A lysine on one strand of the target, an archaeal Lrp/AsnC family transcriptional regulator, lies where both chains of an antibody Fv meet it. Heavy-chain rings rest against it, while the light chain supplies a hydrogen bond and a salt bridge. Nearby, a target helix presents an arginine and a hydrophobic patch to CDR-H3.

The target sequence is: MKFEYYVFFEIEVAKLDKIISELMNIPQLKELVLITGQYDLIAKFETENPEELRKVLVETISSIPGVKHTVTATVIERYR

The starting binder is: VH: EVQLVESGGALVQPGRSLRLSCAASGFTSNRLDMHWVRQAPGKGLEWVSGIDGSDGSTGYADSVKGRFTISRDNAKNSLYLQVNSLRAEDTALYYCVKIGFIDDEETNRLDPVWYWGQGTLVTVSS VL: DIVMTQFPLSLPVTPGEPASISCRSSQSLRSGLSSTDLDWYLQKPGQSPQLLIYLTSERLSGVPDRFSGSGSGTDFTLKISRVEAEDVGVYYCMQDKGTLTFGQGTRLEIK

Predicted starting complex, target first:
């Protein structure tokens, strides 16, 4: 069983390249895009269980210099 | 659960030196930004120095450049401020300040907040 | 260098009445592509500064909902809908773009 999440990032733009580099090292990361609007990046994660994502957020993502704020959306239903 | 504890403040004569220390505990990362902020008696808050979490670059307020040196020890999760050639205007309570995150499981957010210690008092008096 | 200017510097208030504190930056505080980072602190007598509001408008858990923050760019406001005796102290706005820069402080007092 796979759990899917979209994580929205607000970041310090001067550290963009470093942040992307650190995010790309996360095994559960499946998509990463730079966007316009309120947020700067969207990352799609796939995990085996919800506790796995929480560890990624609290232990890995929260340790990346320049990450200012994240919001996580859990995928409930995929239509496509 | 997160804690910042400063030490090393003392009463000293002008021209002397001190080393201020700050021990951090309970933080998820030792790679994030840390700063020293001071407050003279009855006065407002003044930034003194900072160290960048990503590349370790340092910055100083003009009033302390050349006299103060910030450093950190990531293995001990500690921040230091070497304060040399102390002057009367350096009299202040020196705070250690570190960025951390609030994990709000109910709203699924990680929000950045600055944590403060209790301060360590430096008094420079002839 | 960013300069943070608070208004008013002294704010006597009758308990139960609203209070409003303004903070203006000399430069826009838009960070990166989208966000504005401004914090509000309360320093009660004899204590270290305590965070009330972060990211301009986000209330820290445990802070009463009578406190609210708003603003963008260069102009920011902290509002207290009904002042209580425990709200006495000095309020500071702070920006963290580059360095940590503080307003001069607003002393809130019960009259």
């Amino acid at each position: 069983m796979k759990f899917e999440y979209y994580v929205f990032f607000e970041i310090e733009v001067a550290k963009l390249d470093k942040i992307i580099s650190e995010l790309m090292n996360i095994p559960q990361l499946k998509e990463l895009v730079l966007i316009t609007g309120q947020y700067d990046l969207i990352a799609k994660f796939e995990t085996e269980n919800p506790e796995e994502l929480r560890k990624v957020l609290v232990e890995t993502i929260s340790s990346i210099p320049g990450v200012k704020h994240t919001v996580t959306a859990t995928v409930i239903e995929r239509y496509r | 659960e997160v804690q910042l504890v400063e030490s090393g403040g003392a009463l000293v004569q002008p021209g002397r030196s001190l080393r201020l220390s700050c021990a951090a505990s309970g933080f998820t990362s030792n790679r994030l930004d840390m700063h020293w902020v001071r407050q003279a008696p009855g006065k407002g808050l003044e930034w003194v120095s900072g160290i960048d979490g990503s590349d370790g670059s340092t910055g100083y307020a003009d009033s302390v450049k050349g006299r103060f040196t910030i450093s950190r020890d990531n293995a001990k999760n500690s921040l230091y401020l070497q304060v040399n050639s102390l002057r009367a205007e350096d009299t202040a309570l020196y705070y250690c300040v570190k960025i951390g995150f609030i994990d709000d499981e109910e709203t699924n957010r990680l929000d950045p907040v600055w944590y403060w210690g209790q301060g360590t008092l430096v008094t420079v008096s002839s | 260098d960013i300069v943070m200017t608070q208004f008013p510097l002294s704010l006597p208030v009758t308990p139960g009445e609203p209070a409003s504190i303004s903070c203006r930056s000399s430069q826009s505080l838009r960070s990166g592509l989208s966000s504005t980072d401004l914090d509000w602190y309360l320093q009660k007598p004899g204590q270290s500064p305590q965070l009330l509001i972060y990211l301009t408008s986000e209330r820290l858990s445990g802070v009463p909902d009578r406190f609210s923050g708003s603003g963008s760019g260069t102009d920011f406001t902290l509002k207290i809908s009904r002042v209580e005796a425990e709200d006495v102290g000095v309020y500071y706005c702070m920006q963290d773009k580059g360095t940590l820069t503080f307003g001069q402080g607003t002393r809130l007092e019960i009259k």

All structures and binding effects described here, however plausible, are computed rather than measured. Numbering runs sequentially along each chain. Binder residues are marked heavy or light, and unmarked residues belong to the target.

The light S31D mutant should bind about as well as the starting design. This CDR-L1 serine hydrogen-bonds to the lysine, K68, whereas aspartate forms a salt bridge with it and a hydrogen bond to the V13 backbone. The cost of desolvating a carboxylate may cancel the gain, and the starting design remains the running best.

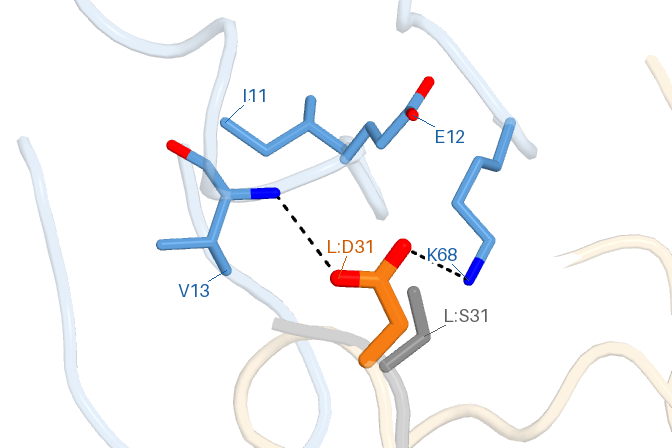
Light S31D is shown near I11, E12, V13 and K68, with the old side chain gray, the new one orange and target residues blue. Here and below, any dashes link polar atoms that lie close in one sampled model; the text counts only contacts that most of the models share.

In silico, heavy T28A should scarcely alter affinity. The CDR-H1 threonine hydrogen-bonds to S62, while alanine only grazes the helix. That bond appears dispensable, perhaps because water serves equally well.

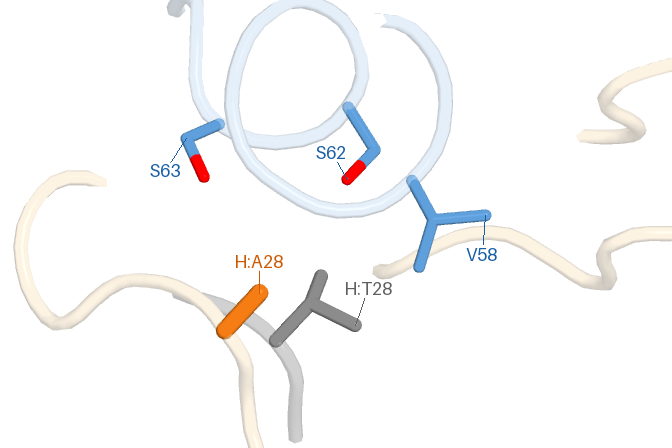
Heavy T28A is shown beside V58, S62 and S63.

With heavy R31E+D52I+G53E, the binder's predicted hold loosens greatly. Before mutation, heavy R31 in CDR-H1 pairs with E22, heavy D52 in CDR-H2 pairs with K15, and heavy G53 skims P65. The mutant cannot be placed reliably. Reversing one paired charge and deleting the other is a plausible cause, though no mutation can be singled out.

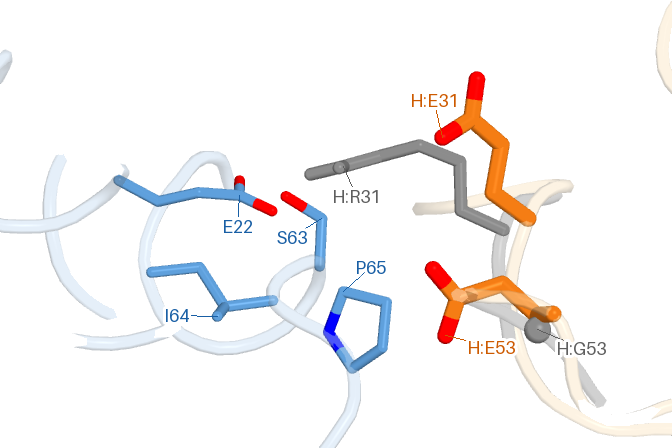
Heavy R31E and G53E are laid onto the earlier pose near E22, S63, I64 and P65.

For heavy D111E + light G32W + light L33F, computed affinity falls far below the running best. Heavy D111 originally hydrogen-bonds to H69, and the CDR-L1 pair brushes the loops around V13 and G37. No dependable pose emerges. All three side chains grow, so crowding is possible.

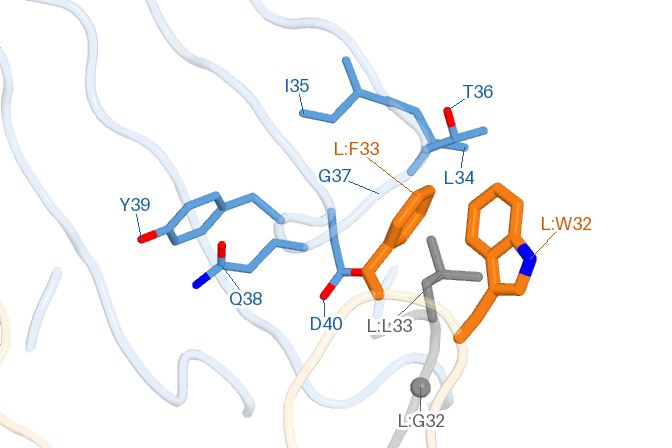
Light G32W+L33F is laid onto the earlier pose beside target residues L34 to D40.

The heavy S29H mutant should bind less tightly than the running best. Serine sits against S63, whereas histidine lies against S62. Heavy T28 loses its hydrogen bond, and heavy R31 loses its bonds to E22 and the S63 backbone, suggesting that the larger ring displaces CDR-H1.

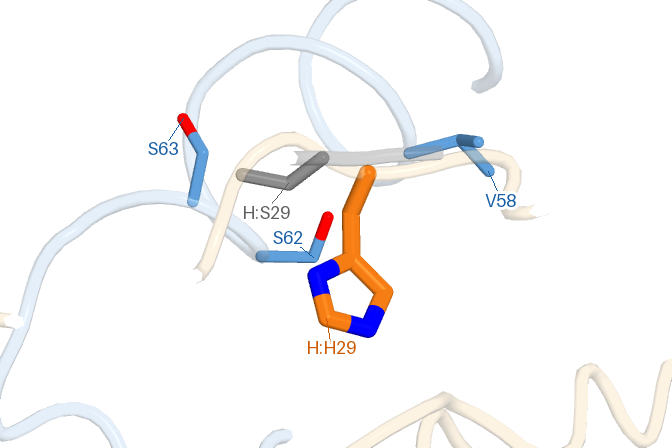
Heavy S29H is shown near V58, S62 and S63, with the old binder laid onto the new pose.

In modelling, heavy L110H should lower affinity. The CDR-H3 leucine nestles against L57 while its backbone pairs with that of T70. With histidine the binding mode is uncertain, but a polar ring probably suits this greasy surface poorly.

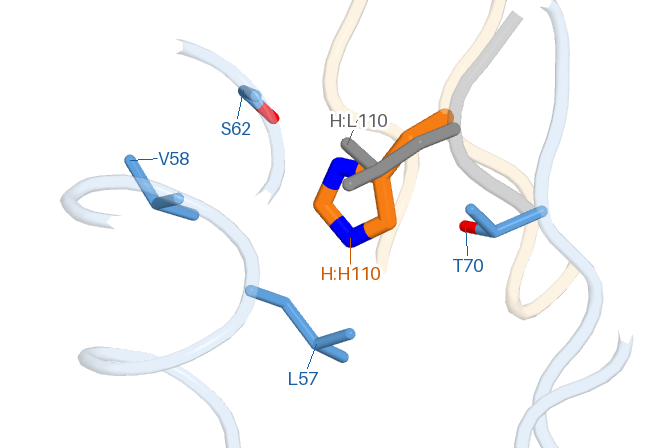
Heavy L110H is shown among L57, V58, S62 and T70.

With light T36S, the predicted hold tightens, and this mutant becomes the running best. Neither residue at this CDR-L1 position keeps steady contact with the target. Elsewhere, some packing against K15 and H69 disappears and light E58 approaches the like-charged E10, so the contacts do not explain the gain.

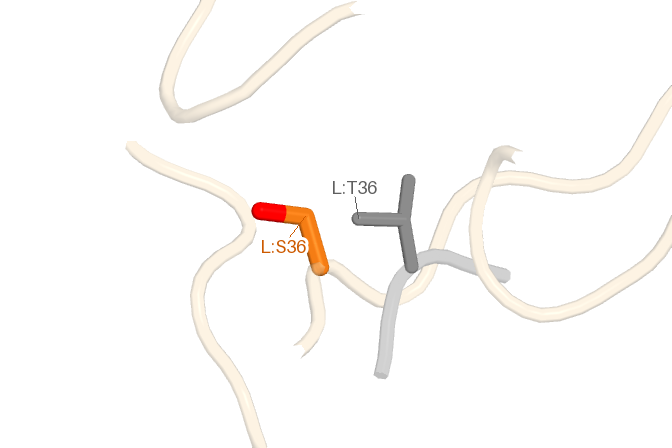
Light T36S is shown with no target residue close enough to draw.

For heavy F101W, expected affinity drops sharply. The CDR-H3 phenylalanine fits against S62, V67 and K68, between helix and strand. Tryptophan yields no trustworthy pose, perhaps because its larger ring system exceeds the space.

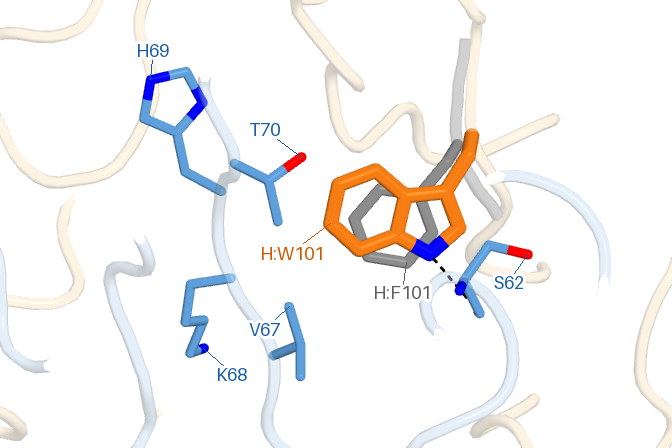
Heavy F101W is shown with S62 and V67 through T70.

The heavy R31W mutant should bind far less tightly than the running best. Arginine bridges to E22, hydrogen-bonds to the S63 backbone and lies along P65; tryptophan retains only a glancing touch on P65. Aromatic bulk apparently cannot replace a long, flexible cation here.

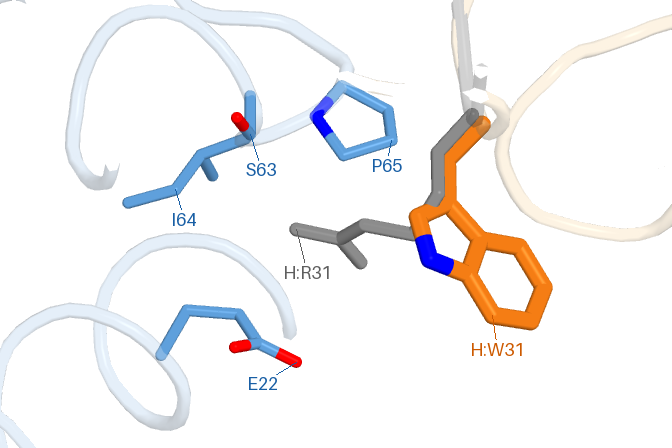
Heavy R31W is shown near E22, S63, I64 and P65.

In silico, heavy S54G+I99K+E105P should raise affinity, and all three mutations are carried forward. In CDR-H2, glycine gives up most of serine's packing against P65. In CDR-H3, heavy position 99 has no lasting target contact before or after, while proline keeps glutamate's packing against R54 without its salt bridge. Light-chain bonds to K68 also rearrange. Proline may stiffen the loop usefully, but the individual contributions are unresolved.

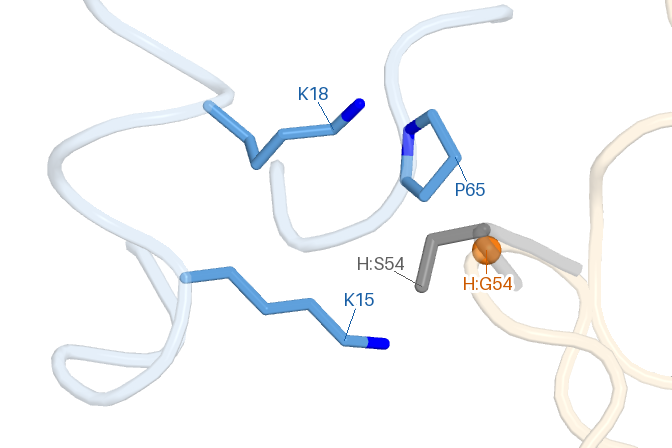
Heavy S54G is shown near K15, K18 and P65.

With heavy D103E + heavy L110Y + light G32S, the modelled hold loosens greatly. Glutamate preserves aspartate's salt bridge to R54 but loses its packing against V58. Tyrosine keeps the T70 backbone bond and L57 contact, trading leucine's packing against S62 and T70 for V58. Light position 32 stays peripheral. The larger CDR-H3 side chains may fit the helix poorly, though neither is tested alone.

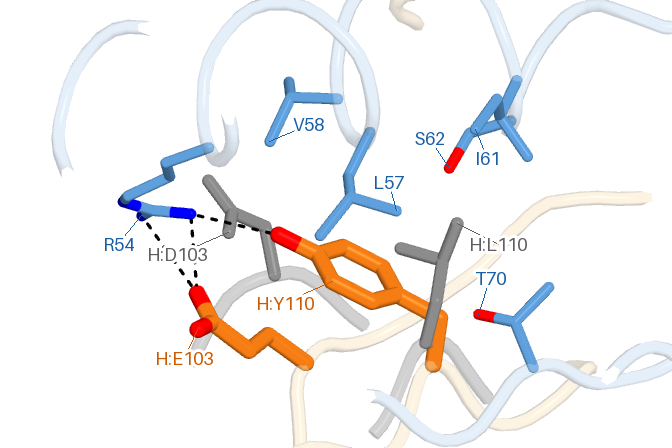
Heavy D103E+L110Y is shown with R54, L57, V58, I61, S62 and T70.

The light S31A mutant should bind about as well as the running best. Alanine forfeits the hydrogen bond to K68 and only skims E10 and K68, so the hydroxyl seems to contribute little.

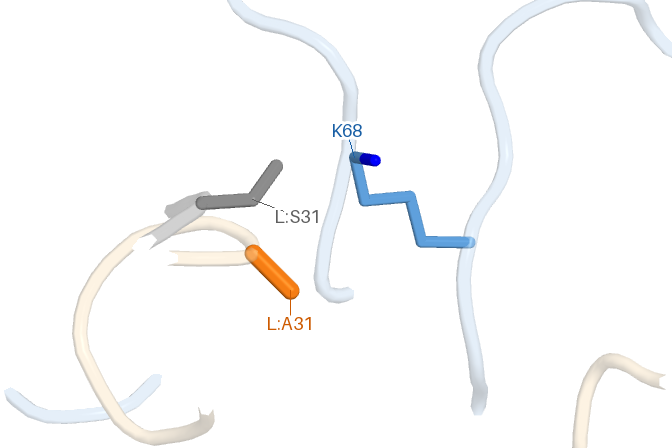
Light S31A is shown beside K68.

By computation, light S31N should leave affinity essentially unchanged. Asparagine could accept a hydrogen bond as serine does, yet it merely brushes K68. Together with aspartate and alanine, it points to a tolerant position, and serine stays.

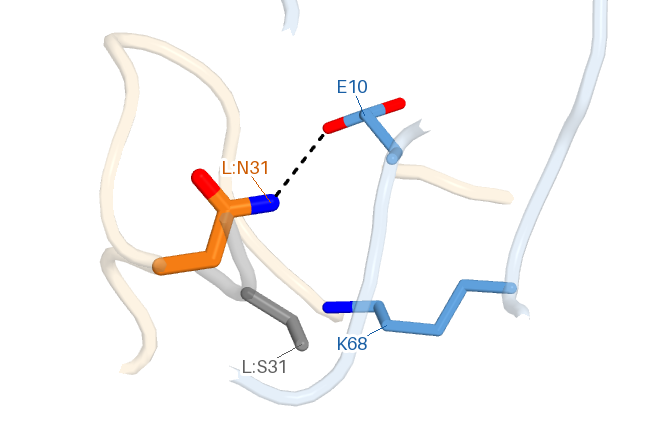
Light S31N is shown near E10 and K68.

With heavy D103I, the predicted hold tightens, giving a new running best. Aspartate pairs with R54 and touches V58; isoleucine surrenders the charge pair and spreads across R54, L57 and V58. Heavy N108 also gains packing against L57, while heavy P105 loses its packing against R54. Covering this hydrophobic patch appears to be worth more than the salt bridge.

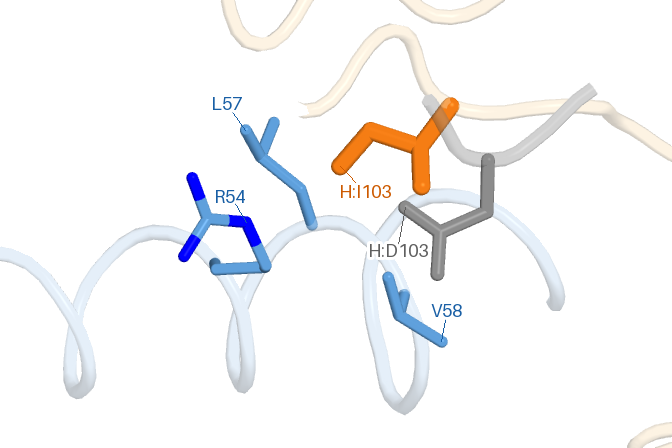
Heavy D103I is shown against R54, L57 and V58.

For light K97L, computed affinity decreases relative to the running best. Neither side chain at this CDR-L3 position steadily touches the target. CDR-L1 gains contacts with V13 and D40, while heavy F101 loses V67. The effect is presumably indirect, and these mixed changes do not clearly explain it.

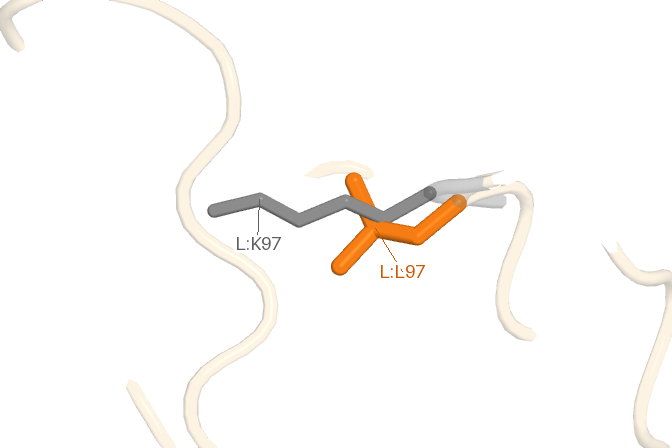
Light K97L is shown with no target residue near enough to draw.

The heavy P112G mutant should bind about as tightly as the running best. Proline in CDR-H3 rests against K68, whereas glycine bonds to it backbone to backbone. CDR-H1 gains hydrogen bonds, but packing against S63, K68 and V71 is reduced. The exchanges seem to balance, and proline stays.

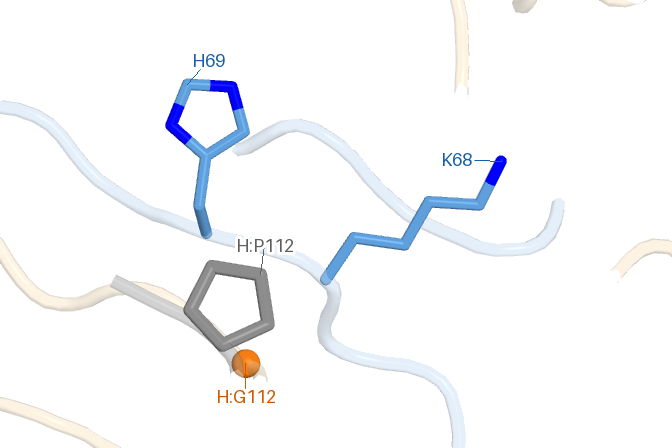
Heavy P112G is shown beside K68 and H69.

In silico, heavy E106D + light L33M + light L55G should make little difference to affinity. Heavy position 106 remains without steady contact, methionine settles against G37 where leucine only grazed it, and glycine removes CDR-L2 packing against E10. Light S31 gains a bond to E10, while light D37 loses its salt bridge to K68. Gains may offset losses, and none of these mutations is kept.

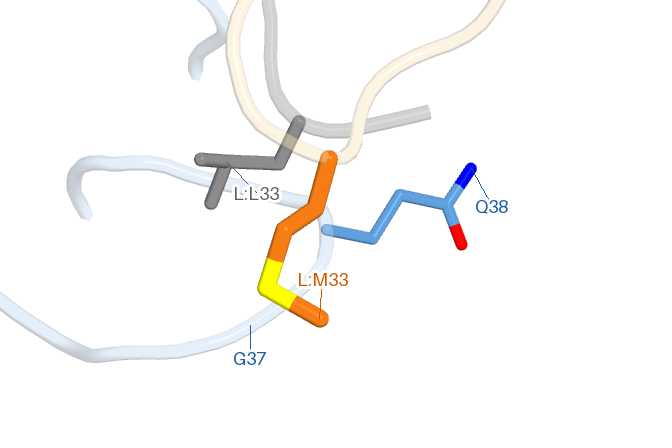
Light L33M is shown near G37 and Q38, with the old binder laid onto the new pose.

The best design overall combines light T36S with heavy S54G+I99K+D103I+E105P. It is predicted to bind far better than the start, through a confidently modelled interface.

Its sequence is: VH: EVQLVESGGALVQPGRSLRLSCAASGFTSNRLDMHWVRQAPGKGLEWVSGIDGGDGSTGYADSVKGRFTISRDNAKNSLYLQVNSLRAEDTALYYCVKKGFIIDPETNRLDPVWYWGQGTLVTVSS VL: DIVMTQFPLSLPVTPGEPASISCRSSQSLRSGLSSSDLDWYLQKPGQSPQLLIYLTSERLSGVPDRFSGSGSGTDFTLKISRVEAEDVGVYYCMQDKGTLTFGQGTRLEIK

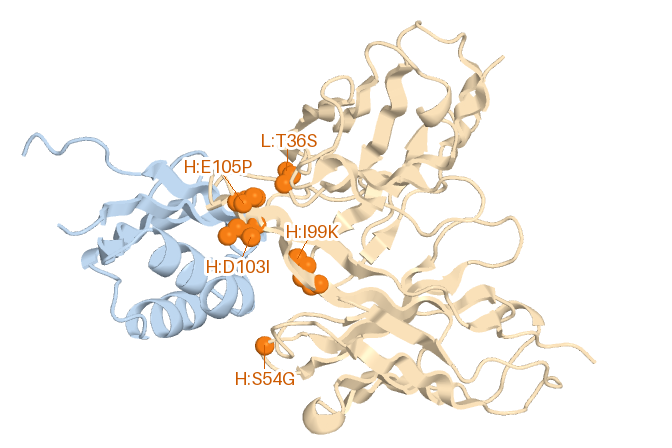
The final complex is shown with the target pale blue, the binder pale orange and side chains that differ from the start as orange spheres.

Against this target, the predictions favor a CDR-H3 with hydrophobic side chains of closely matched size: phenylalanine at heavy 101 against S62, V67 and K68, isoleucine at heavy 103 across R54, L57 and V58, and leucine at heavy 110 against L57, its backbone paired with T70. In CDR-H1 they favor arginine at heavy 31, reaching E22 and the S63 backbone, with a small residue at heavy 29. The salt bridge from heavy D52 to K15 and the proline at heavy 105 belong to the favored design, though neither is tested alone.

The predictions disfavor tryptophan at heavy 31 or 101, histidine at heavy 29 or 110, and enlarging several interface side chains at once. Heavy 28, heavy 112 and light 31 tolerate the small replacements tried. Residues without direct contact also deserve care, since the modelled binding favors serine over threonine at light 36 and lysine over leucine at light 97.